Biochemist: The target is a HAD family hydrolase from Chloroflexota, possibly just one domain of it. The binder is a 75-residue minibinder.

Target: MTEKRRYEMVIFDVGGTLVGFEDDAPFGEFLARIEPPHRFTSAEDLRLSMLRTLSARRHEAVGMVDDNEINNWWKTIFEDLFPNNPPAARHMWELFKHSYFDSLFPDTLPILQRLQARGVPMGVVSNYGAHLIYTMYKLNIYDYFKFVLVSSLVGMAKPDPAIFELAIQKAGVPADQILYIGDNVTDDIKGTRAVGIDAILINRPGRTPATAPLMINNLLDIERFVFPDQEA

Starting binder: SSDDFFDVLAESVRIVYAFEDGKVSLAKKRARKTLASKKVQATVNSDELFKSTRKLLQFFMRKLEDVVNSEREDQ

A model of the two together, with the target as the first chain:
């Protein structure tokens, strides 16, 4: 008999949930290889400036499902970081295309490994370009998932119910047996709950506090929701 | 170019999506076209690709071969 569980499927967002820009080293390597001018004092300064730029401009990408639009938007992010050094902006974009700056959060592999070991199927739903598939492969997380739905590849974006209905179809279980984890209140939390999927907001360090009915600070807490009758 | 690898990857994933969605004849037709494309072969075999990028493209080429060879039918 399989282990008793509350949810039969766990679905993840990727950006800000499984994958981030959490490692200084690739930013330091990049800074060491570019020619001046630039304003960054350290790898951390560049990394945090990128995160602040993304936070300030994320709303501009809402609803984008075209890879060219998404790619051009990213190019303008790098142009903002290097406004007086177009070659550096171009070099950063070339490295970004190969996921040079991406890293897993410390809790990503542990939770994926634990859920896999306990026989819990997993999926992904992400508002992203096709390059997300490369990122997941490079970071060795692609094979954990029964399905990976990327907005630019399916032509639908969160919070549109259509992408969540497709996710339910791919999961092959009723919506109320799915647990969704994401970091965006509108796209992830409100979007999933509108179609009857229970959702948890993951708070990552350094983010503006948000409110959701279910919230966690560490992905390892997911197990308590999937297996609520188990002792710690 | 580095953009060519994204085009190959995006088309490969769309073929797999169509296959899983029951559009088997369409997926097979597009998979055969992709696998036979000299531009795709040149992209996958480019000396300019990172090793991990080449492995990923090869992984998806194998998935397309599986689509072509599948005994599944349209639903």
């Amino acid at each position: 008999m399989t282990e008793k569980r509350r949810y039969e499927m766990v679905i993840f967002d990727v950006g800000g949930t499984l994958v981030g820009f959490e490692d200084d080293a690739p930013f330091g390597e990049f800074l060491a290889r570019i020619e001046p001018p630039h304003r960054f004092t350290s790898a951390e300064d560049l990394r945090l400036s990128m995160l602040r730029t993304l936070s300030a401009r994320r709303h501009e990408a809402v609803g984008m499902v075209d890879d060219n639009e998404i790619n051009n938007w990213w190019k303008t992010i790098f142009e903002d970081l290097f406004p007086n050094n177009p070659p550096a902006a171009r070099h950063m974009w070339e490295l970004f295309k190969h996921s040079y700056f991406d890293s897993l959060f410390p809790d990503t592999l542990p939770i994926l490994q634990r859920l896999q070991a306990r026989g819990v199927p997993m999926g992904v739903v992400s508002n992203y370009g096709a390059h997300l598939i490369y990122t997941m492969y490079k970071l060795n997380i692609y094979d954990y998932f029964k399905f990976v739905l990327v907005s630019s590849l399916v032509g639908m974006a969160k919070p549109d119910p259509a992408i969540f209905e497709l996710a339910i179809q791919k999961a092959g279980v009723p919506a109320d047996q799915i647990l969704y984890i994401g970091d965006n209140v509108t796209d992830d939390i409100k979007g999933t709950r509108a179609v009857g999927i229970d959702a948890i907001l993951i708070n990552r360090p350094g983010r503006t506090p948000a409110t959701a009915p279910l919230m966690i600070n560490n992905l390892l807490d997911i197990e308590r929701f999937v297996f609520p009758d188990q002792e710690a | 170019s580095s953009d060519d690898f994204f085009d190959v990857l995006a088309e490969s994933v769309r073929i797999v999506y169509a296959f899983e969605d029951g559009k088997v004849s369409l997926a097979k037709k597009r998979a055969r076209k992709t696998l036979a494309s000299k531009k795709v072969q040149a992209t996958v075999n480019s000396d300019e690709l990172f090793k991990s990028t080449r492995k990923l493209l090869q992984f998806f080429m194998r998935k397309l071969e599986d689509v072509v060879n599948s005994e599944r039918e349209d639903q």

Where is the site?

Structural biologist: On a mostly helical surface that includes the target's His98, Ile133, Tyr134 and Leu153, met by the binder's helices 1 and 4. However plausible they look, all structures and binding effects here are computed, not measured.

Biochemist: In binder helix 1, Val13 packs against target Ile133 and Leu153, while Tyr17 contacts target Leu153 and Val154 and hydrogen-bonds to the Val148 backbone. True or false: V13L with Y17E strengthens binding.

Structural biologist: False; predicted binding gets far weaker, and no reliable pose emerges. A charge beside that nonpolar patch may be costly, though the bulkier leucine could also contribute.

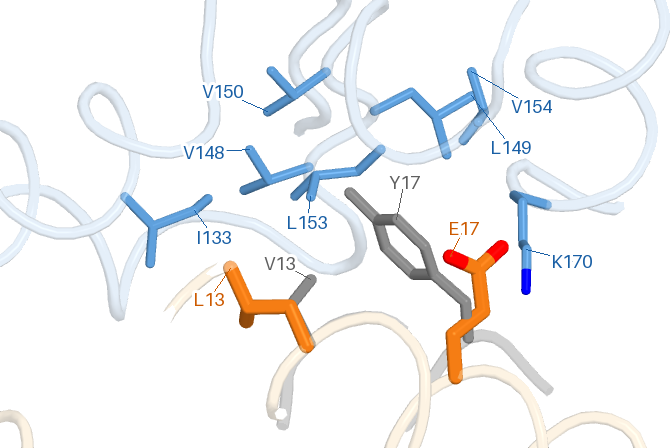
V13L and Y17E near target Ile133, Leu153 and Val154, with old side chains gray, new ones orange and target residues blue. Each close-up shows one of several predicted models, with close polar atoms joined by dashes; the description keeps to bonds found in a majority of the models.

Biochemist: Thr53, in binder helix 4, packs against target Tyr134 and hydrogen-bonds to it. Say whether T53Q raises binding.

Structural biologist: It does, in the prediction, making this the current lead. Glutamine still rests on Tyr134 but hydrogen-bonds to target His98, probably thanks to its longer reach. Binder Ser2 loses its hydrogen bond to target Glu94.

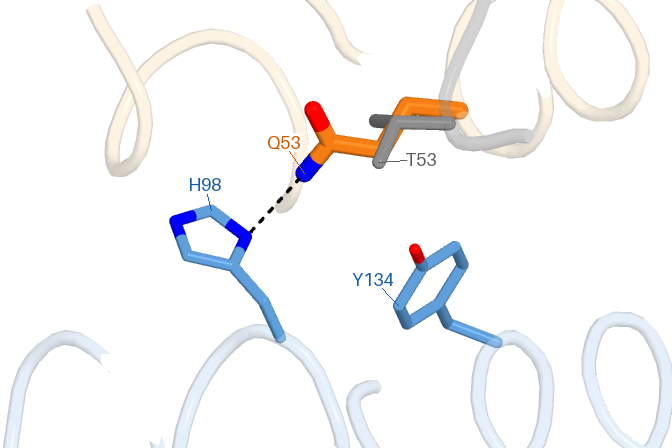
T53Q with target His98 and Tyr134.

Biochemist: Also in helix 4, Phe59 lies against target Tyr142. Is the F59K variant a stronger binder?

Structural biologist: Yes, it is predicted to be stronger and becomes the current lead. Lysine keeps the Tyr142 contact and adds a salt bridge to target Asp143. Its hydrocarbon stem and charged tip seem to suit an aromatic ring beside an acid.

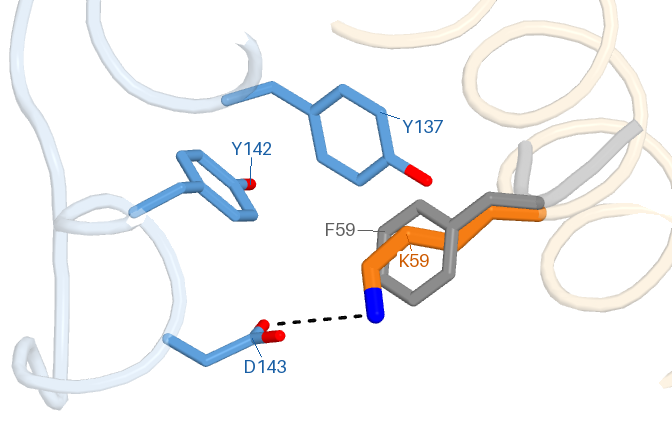
F59K with target Tyr137, Tyr142 and Asp143.

Biochemist: Binder Tyr17 covers target Leu153 and Val154, and nearby binder Glu20 forms a salt bridge with target Lys170. Is Y17S with E20F deleterious?

Structural biologist: Yes, severely so in the model, which cannot place the binder with confidence. Serine offers little nonpolar surface and phenylalanine has no charge, so either could be responsible.

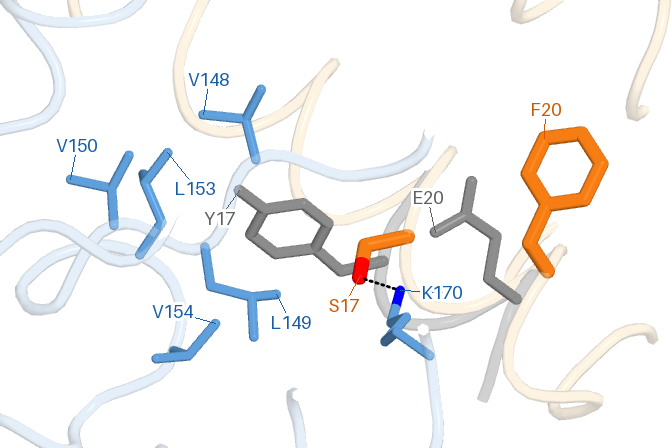
Y17S and E20F with target Leu153, Val154 and Lys170.

Biochemist: Take Tyr17 alone, with that same packing and its backbone hydrogen bond. True or false: compared with the current lead, Y17K changes binding very little.

Structural biologist: False; computed binding deteriorates sharply, again without a dependable pose. Glutamate, serine and lysine all appear in much poorer designs, suggesting this patch prefers nonpolar cover, though only lysine is tested alone.

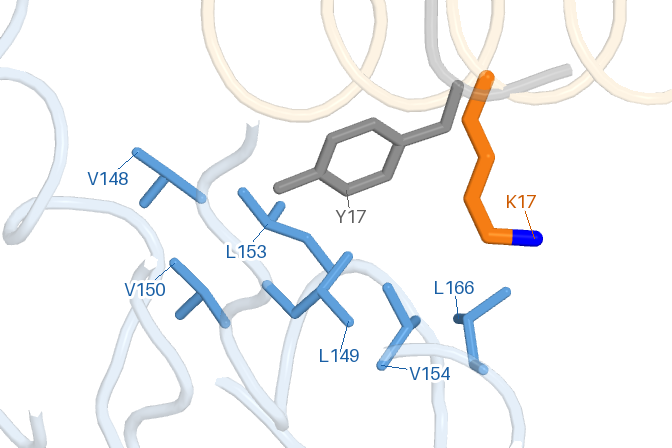
Y17K with target Val148, Leu153 and Val154.

Biochemist: Arg14, in binder helix 1, forms a salt bridge with target Asp67, hydrogen-bonds to the Ser152 backbone and packs on Leu153. Should R14W go into affinity maturation?

Structural biologist: No; it is predicted to undermine binding badly. Tryptophan only grazes Leu153 and makes neither polar contact. Its bulk apparently cannot replace arginine's charge and reach.

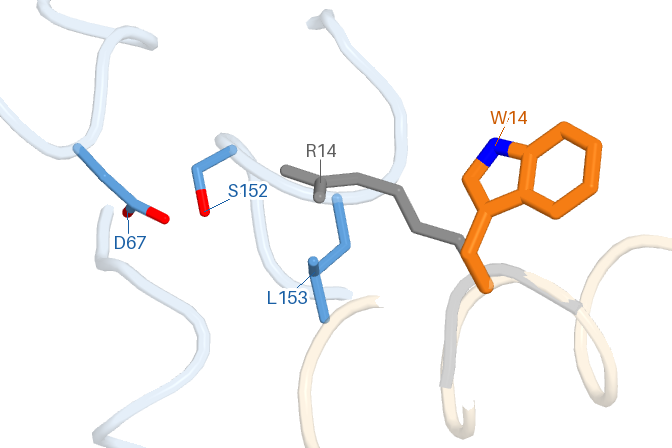
R14W with target Asp67, Ser152 and Leu153.

Biochemist: Binder Glu20 pairs with target Lys170, and Lys55 in helix 4 leans on target Tyr137. True or false: E20R with K55E strengthens binding.

Structural biologist: False; modelled binding gets much weaker. Arg20 hardly meets Lys170, Glu55 has no lasting target contact, and binder Lys59 comes off target Tyr142. Like charges facing each other at position 20 are a plausible cause, but the two edits cannot be separated.

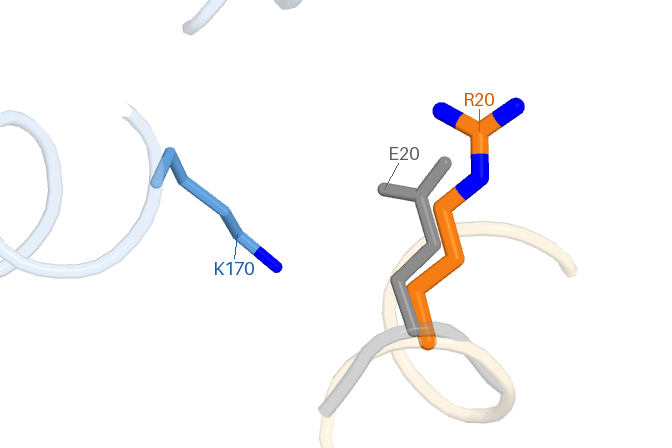
E20R with target Lys170.

Biochemist: Binder Tyr17 has its nonpolar contacts and its bond to the target's Val148 backbone, while Ser52 in helix 4 hydrogen-bonds to target Tyr134. Say whether Y17L with S52D raises binding.

Structural biologist: It does, by prediction, and both edits enter the current lead. Leu17 only brushes target Leu149, Leu153, Val154 and Lys170. Asp52 keeps the hydrogen bond and adds packing against target Tyr134 and Tyr137. Neither edit can be credited alone, but position 17 apparently manages without its ring or hydrogen bond when it stays nonpolar.

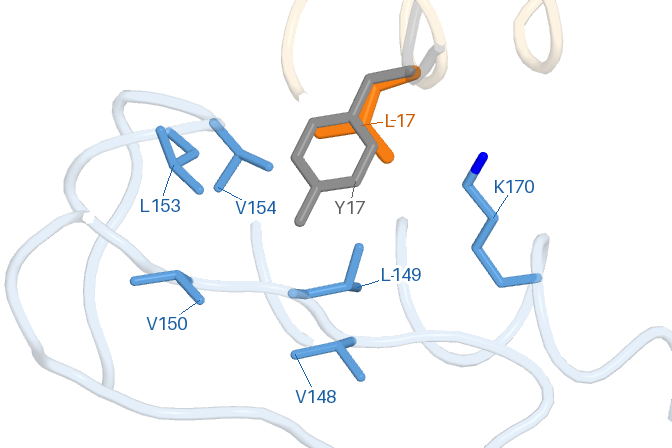
Y17L with target Leu149, Leu153, Val154 and Lys170.

Biochemist: Binder Glu20 still has its salt bridge to target Lys170. Is the E20N variant a stronger binder?

Structural biologist: No, it is expected to be weaker. Asparagine, shorter and neutral, scarcely reaches Lys170. This single edit suggests the charge pair matters.

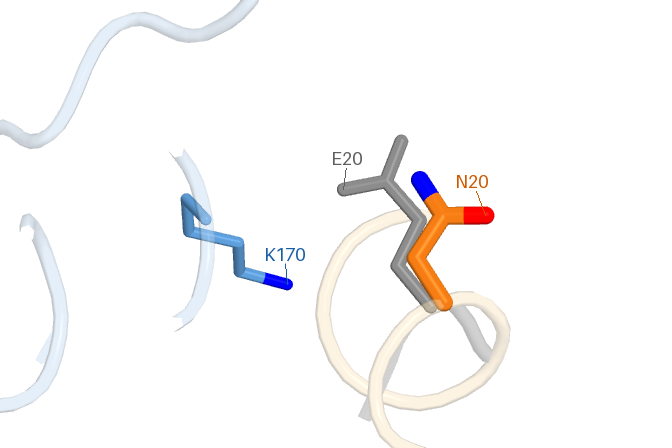
E20N with target Lys170.

Biochemist: Binder Gln53 hydrogen-bonds to target His98 and rests on Tyr134. Is Q53F deleterious?

Structural biologist: Yes, the predicted loss is large. Phenylalanine packs against both residues but cannot make the His98 hydrogen bond, and neighboring binder Asp52 loses its bond to Tyr134. Packing alone seems a poor substitute for these polar links.

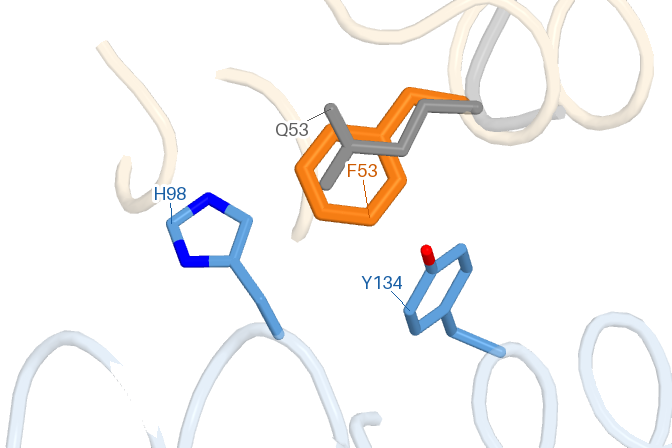
Q53F with target His98 and Tyr134.

Biochemist: Return to binder Arg14, which engages target Asp67, Ser152 and Leu153. True or false: R14F changes binding very little.

Structural biologist: False; predicted binding deteriorates greatly, leaving no trustworthy pose. Like tryptophan, phenylalanine lacks the charged, hydrogen-bonding tip that this spot seems to need.

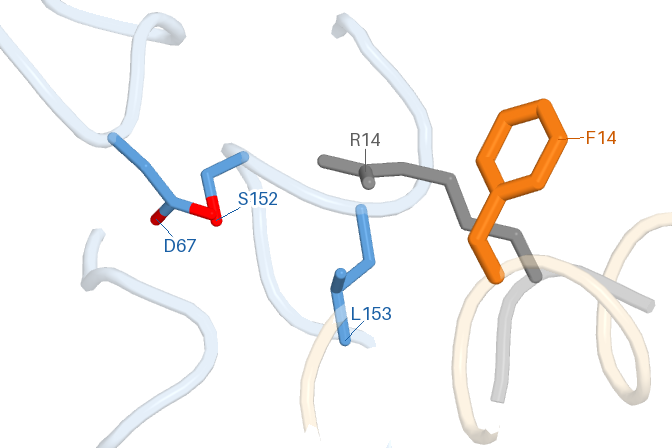
R14F with target Asp67, Ser152 and Leu153.

Biochemist: Phe6, in binder helix 1, packs against target Lys97, His131 and Tyr134. Should F6Y go into affinity maturation?

Structural biologist: It's optional; computed binding is about the same, and the current lead keeps Phe6. Tyrosine hydrogen-bonds to the target's Lys97 backbone and packs on Ala130, His131 and Tyr134. The contacts don't explain why the extra bond brings no clear gain.

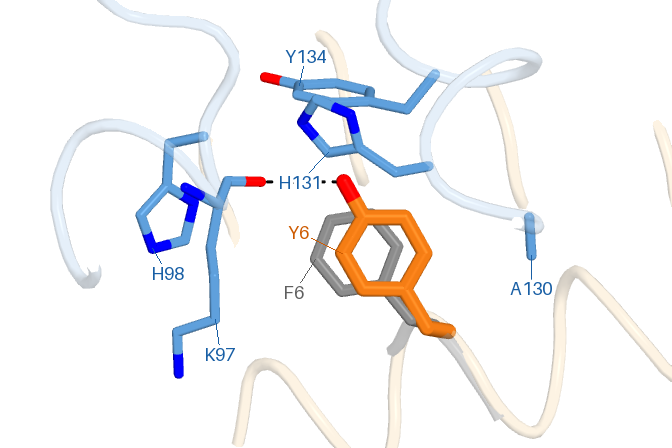
F6Y with target Lys97, Ala130, His131 and Tyr134.

Biochemist: Phe50, in a binder loop, lies against target His98, while binder Gln53 contacts both His98 and Tyr134. True or false: F50K with Q53T strengthens binding.

Structural biologist: False; binding is predicted to be far weaker. Lys50 finds no stable contact, and Thr53 only skims His98 and Tyr134. Target Tyr134 also loses its packing with binder Phe6 and its hydrogen bond to binder Asp52. Both edits loosen the hold on His98, so either may contribute.

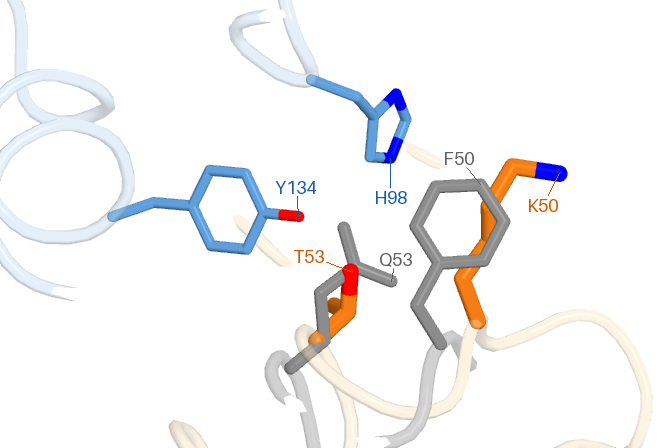
F50K and Q53T with target His98 and Tyr134.

Biochemist: Now keep Phe50 and change only Gln53, with its hydrogen bond to target His98 and packing on Tyr134. Say whether Q53T raises binding.

Structural biologist: It doesn't; it lowers modelled binding steeply even alone. Threonine makes only faint contact with either residue, binder Asp52 lets go of Tyr134, and binder Lys59 leaves target Tyr142. Threonine is the starting residue, but it seems too short to bond with His98, and its neighbors may now depend on that support.

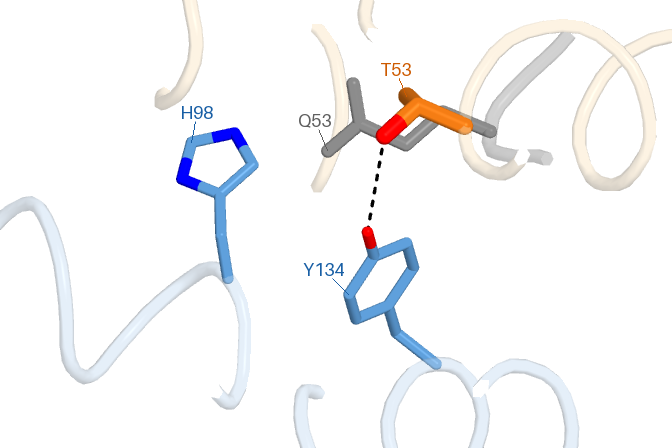
Q53T with target His98 and Tyr134.

Biochemist: Binder Arg14 holds target Asp67, Ser152 and Leu153, while binder Asp52 hydrogen-bonds to target Tyr134 and packs on it and Tyr137. Is the variant with R14W and D52V a stronger binder?

Structural biologist: No, it is predicted to be much weaker. Trp14 makes no persistent contact. Val52 packs on target Tyr134, Tyr137 and Lys138 but gives up the hydrogen bond. R14W is damaging alone in an earlier design, so valine's share is unclear.

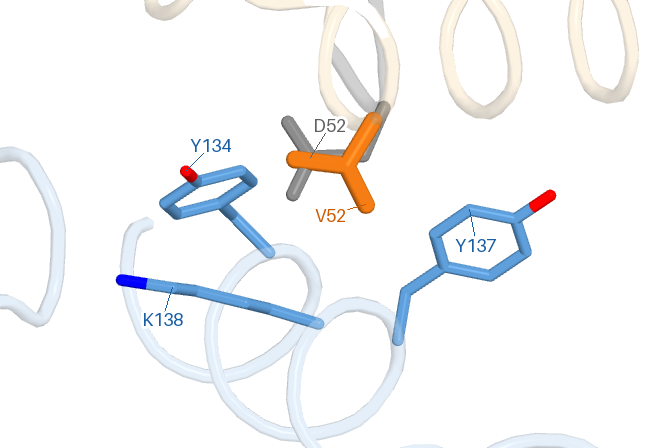
D52V with target Tyr134, Tyr137 and Lys138.

Biochemist: Which design is best overall?

Structural biologist: The one carrying Y17L, S52D, T53Q and F59K. It has a confidently modelled interface and is predicted to bind far better than the start.

Final binder: SSDDFFDVLAESVRIVLAFEDGKVSLAKKRARKTLASKKVQATVNSDELFKDQRKLLQKFMRKLEDVVNSEREDQ

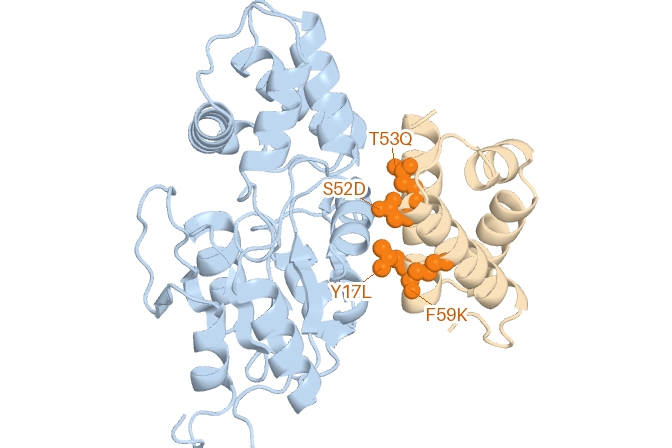
The whole final complex, with the target pale blue, the binder pale orange and side chains that differ from the start as orange spheres.

Biochemist: So what does this target want from a binder?

Structural biologist: The predictions favor nonpolar packing supported by well-placed polar contacts. Binder Phe5, Phe6, Leu9, Val13, Leu56 and Phe60 cover target Ile133, Tyr134, Tyr137 and Leu153, and binder Phe50 rests on target His98, though most of these are not tested singly.

In helix 1, the favored choices are arginine at 14 for target Asp67 and Ser152, an acid at 20 for target Lys170, and a largely nonpolar residue at 17. Position 6 accepts phenylalanine or tyrosine. In helix 4, they are glutamine at 53 to reach target His98 and lysine at 59 for target Tyr142 and Asp143. Aspartate at 52 fits against target Tyr134, but its benefit is seen only alongside Leu17.

The predictions argue against aromatics at 14, charged or small polar residues at 17, removing the acid at 20, and threonine or phenylalanine at 53.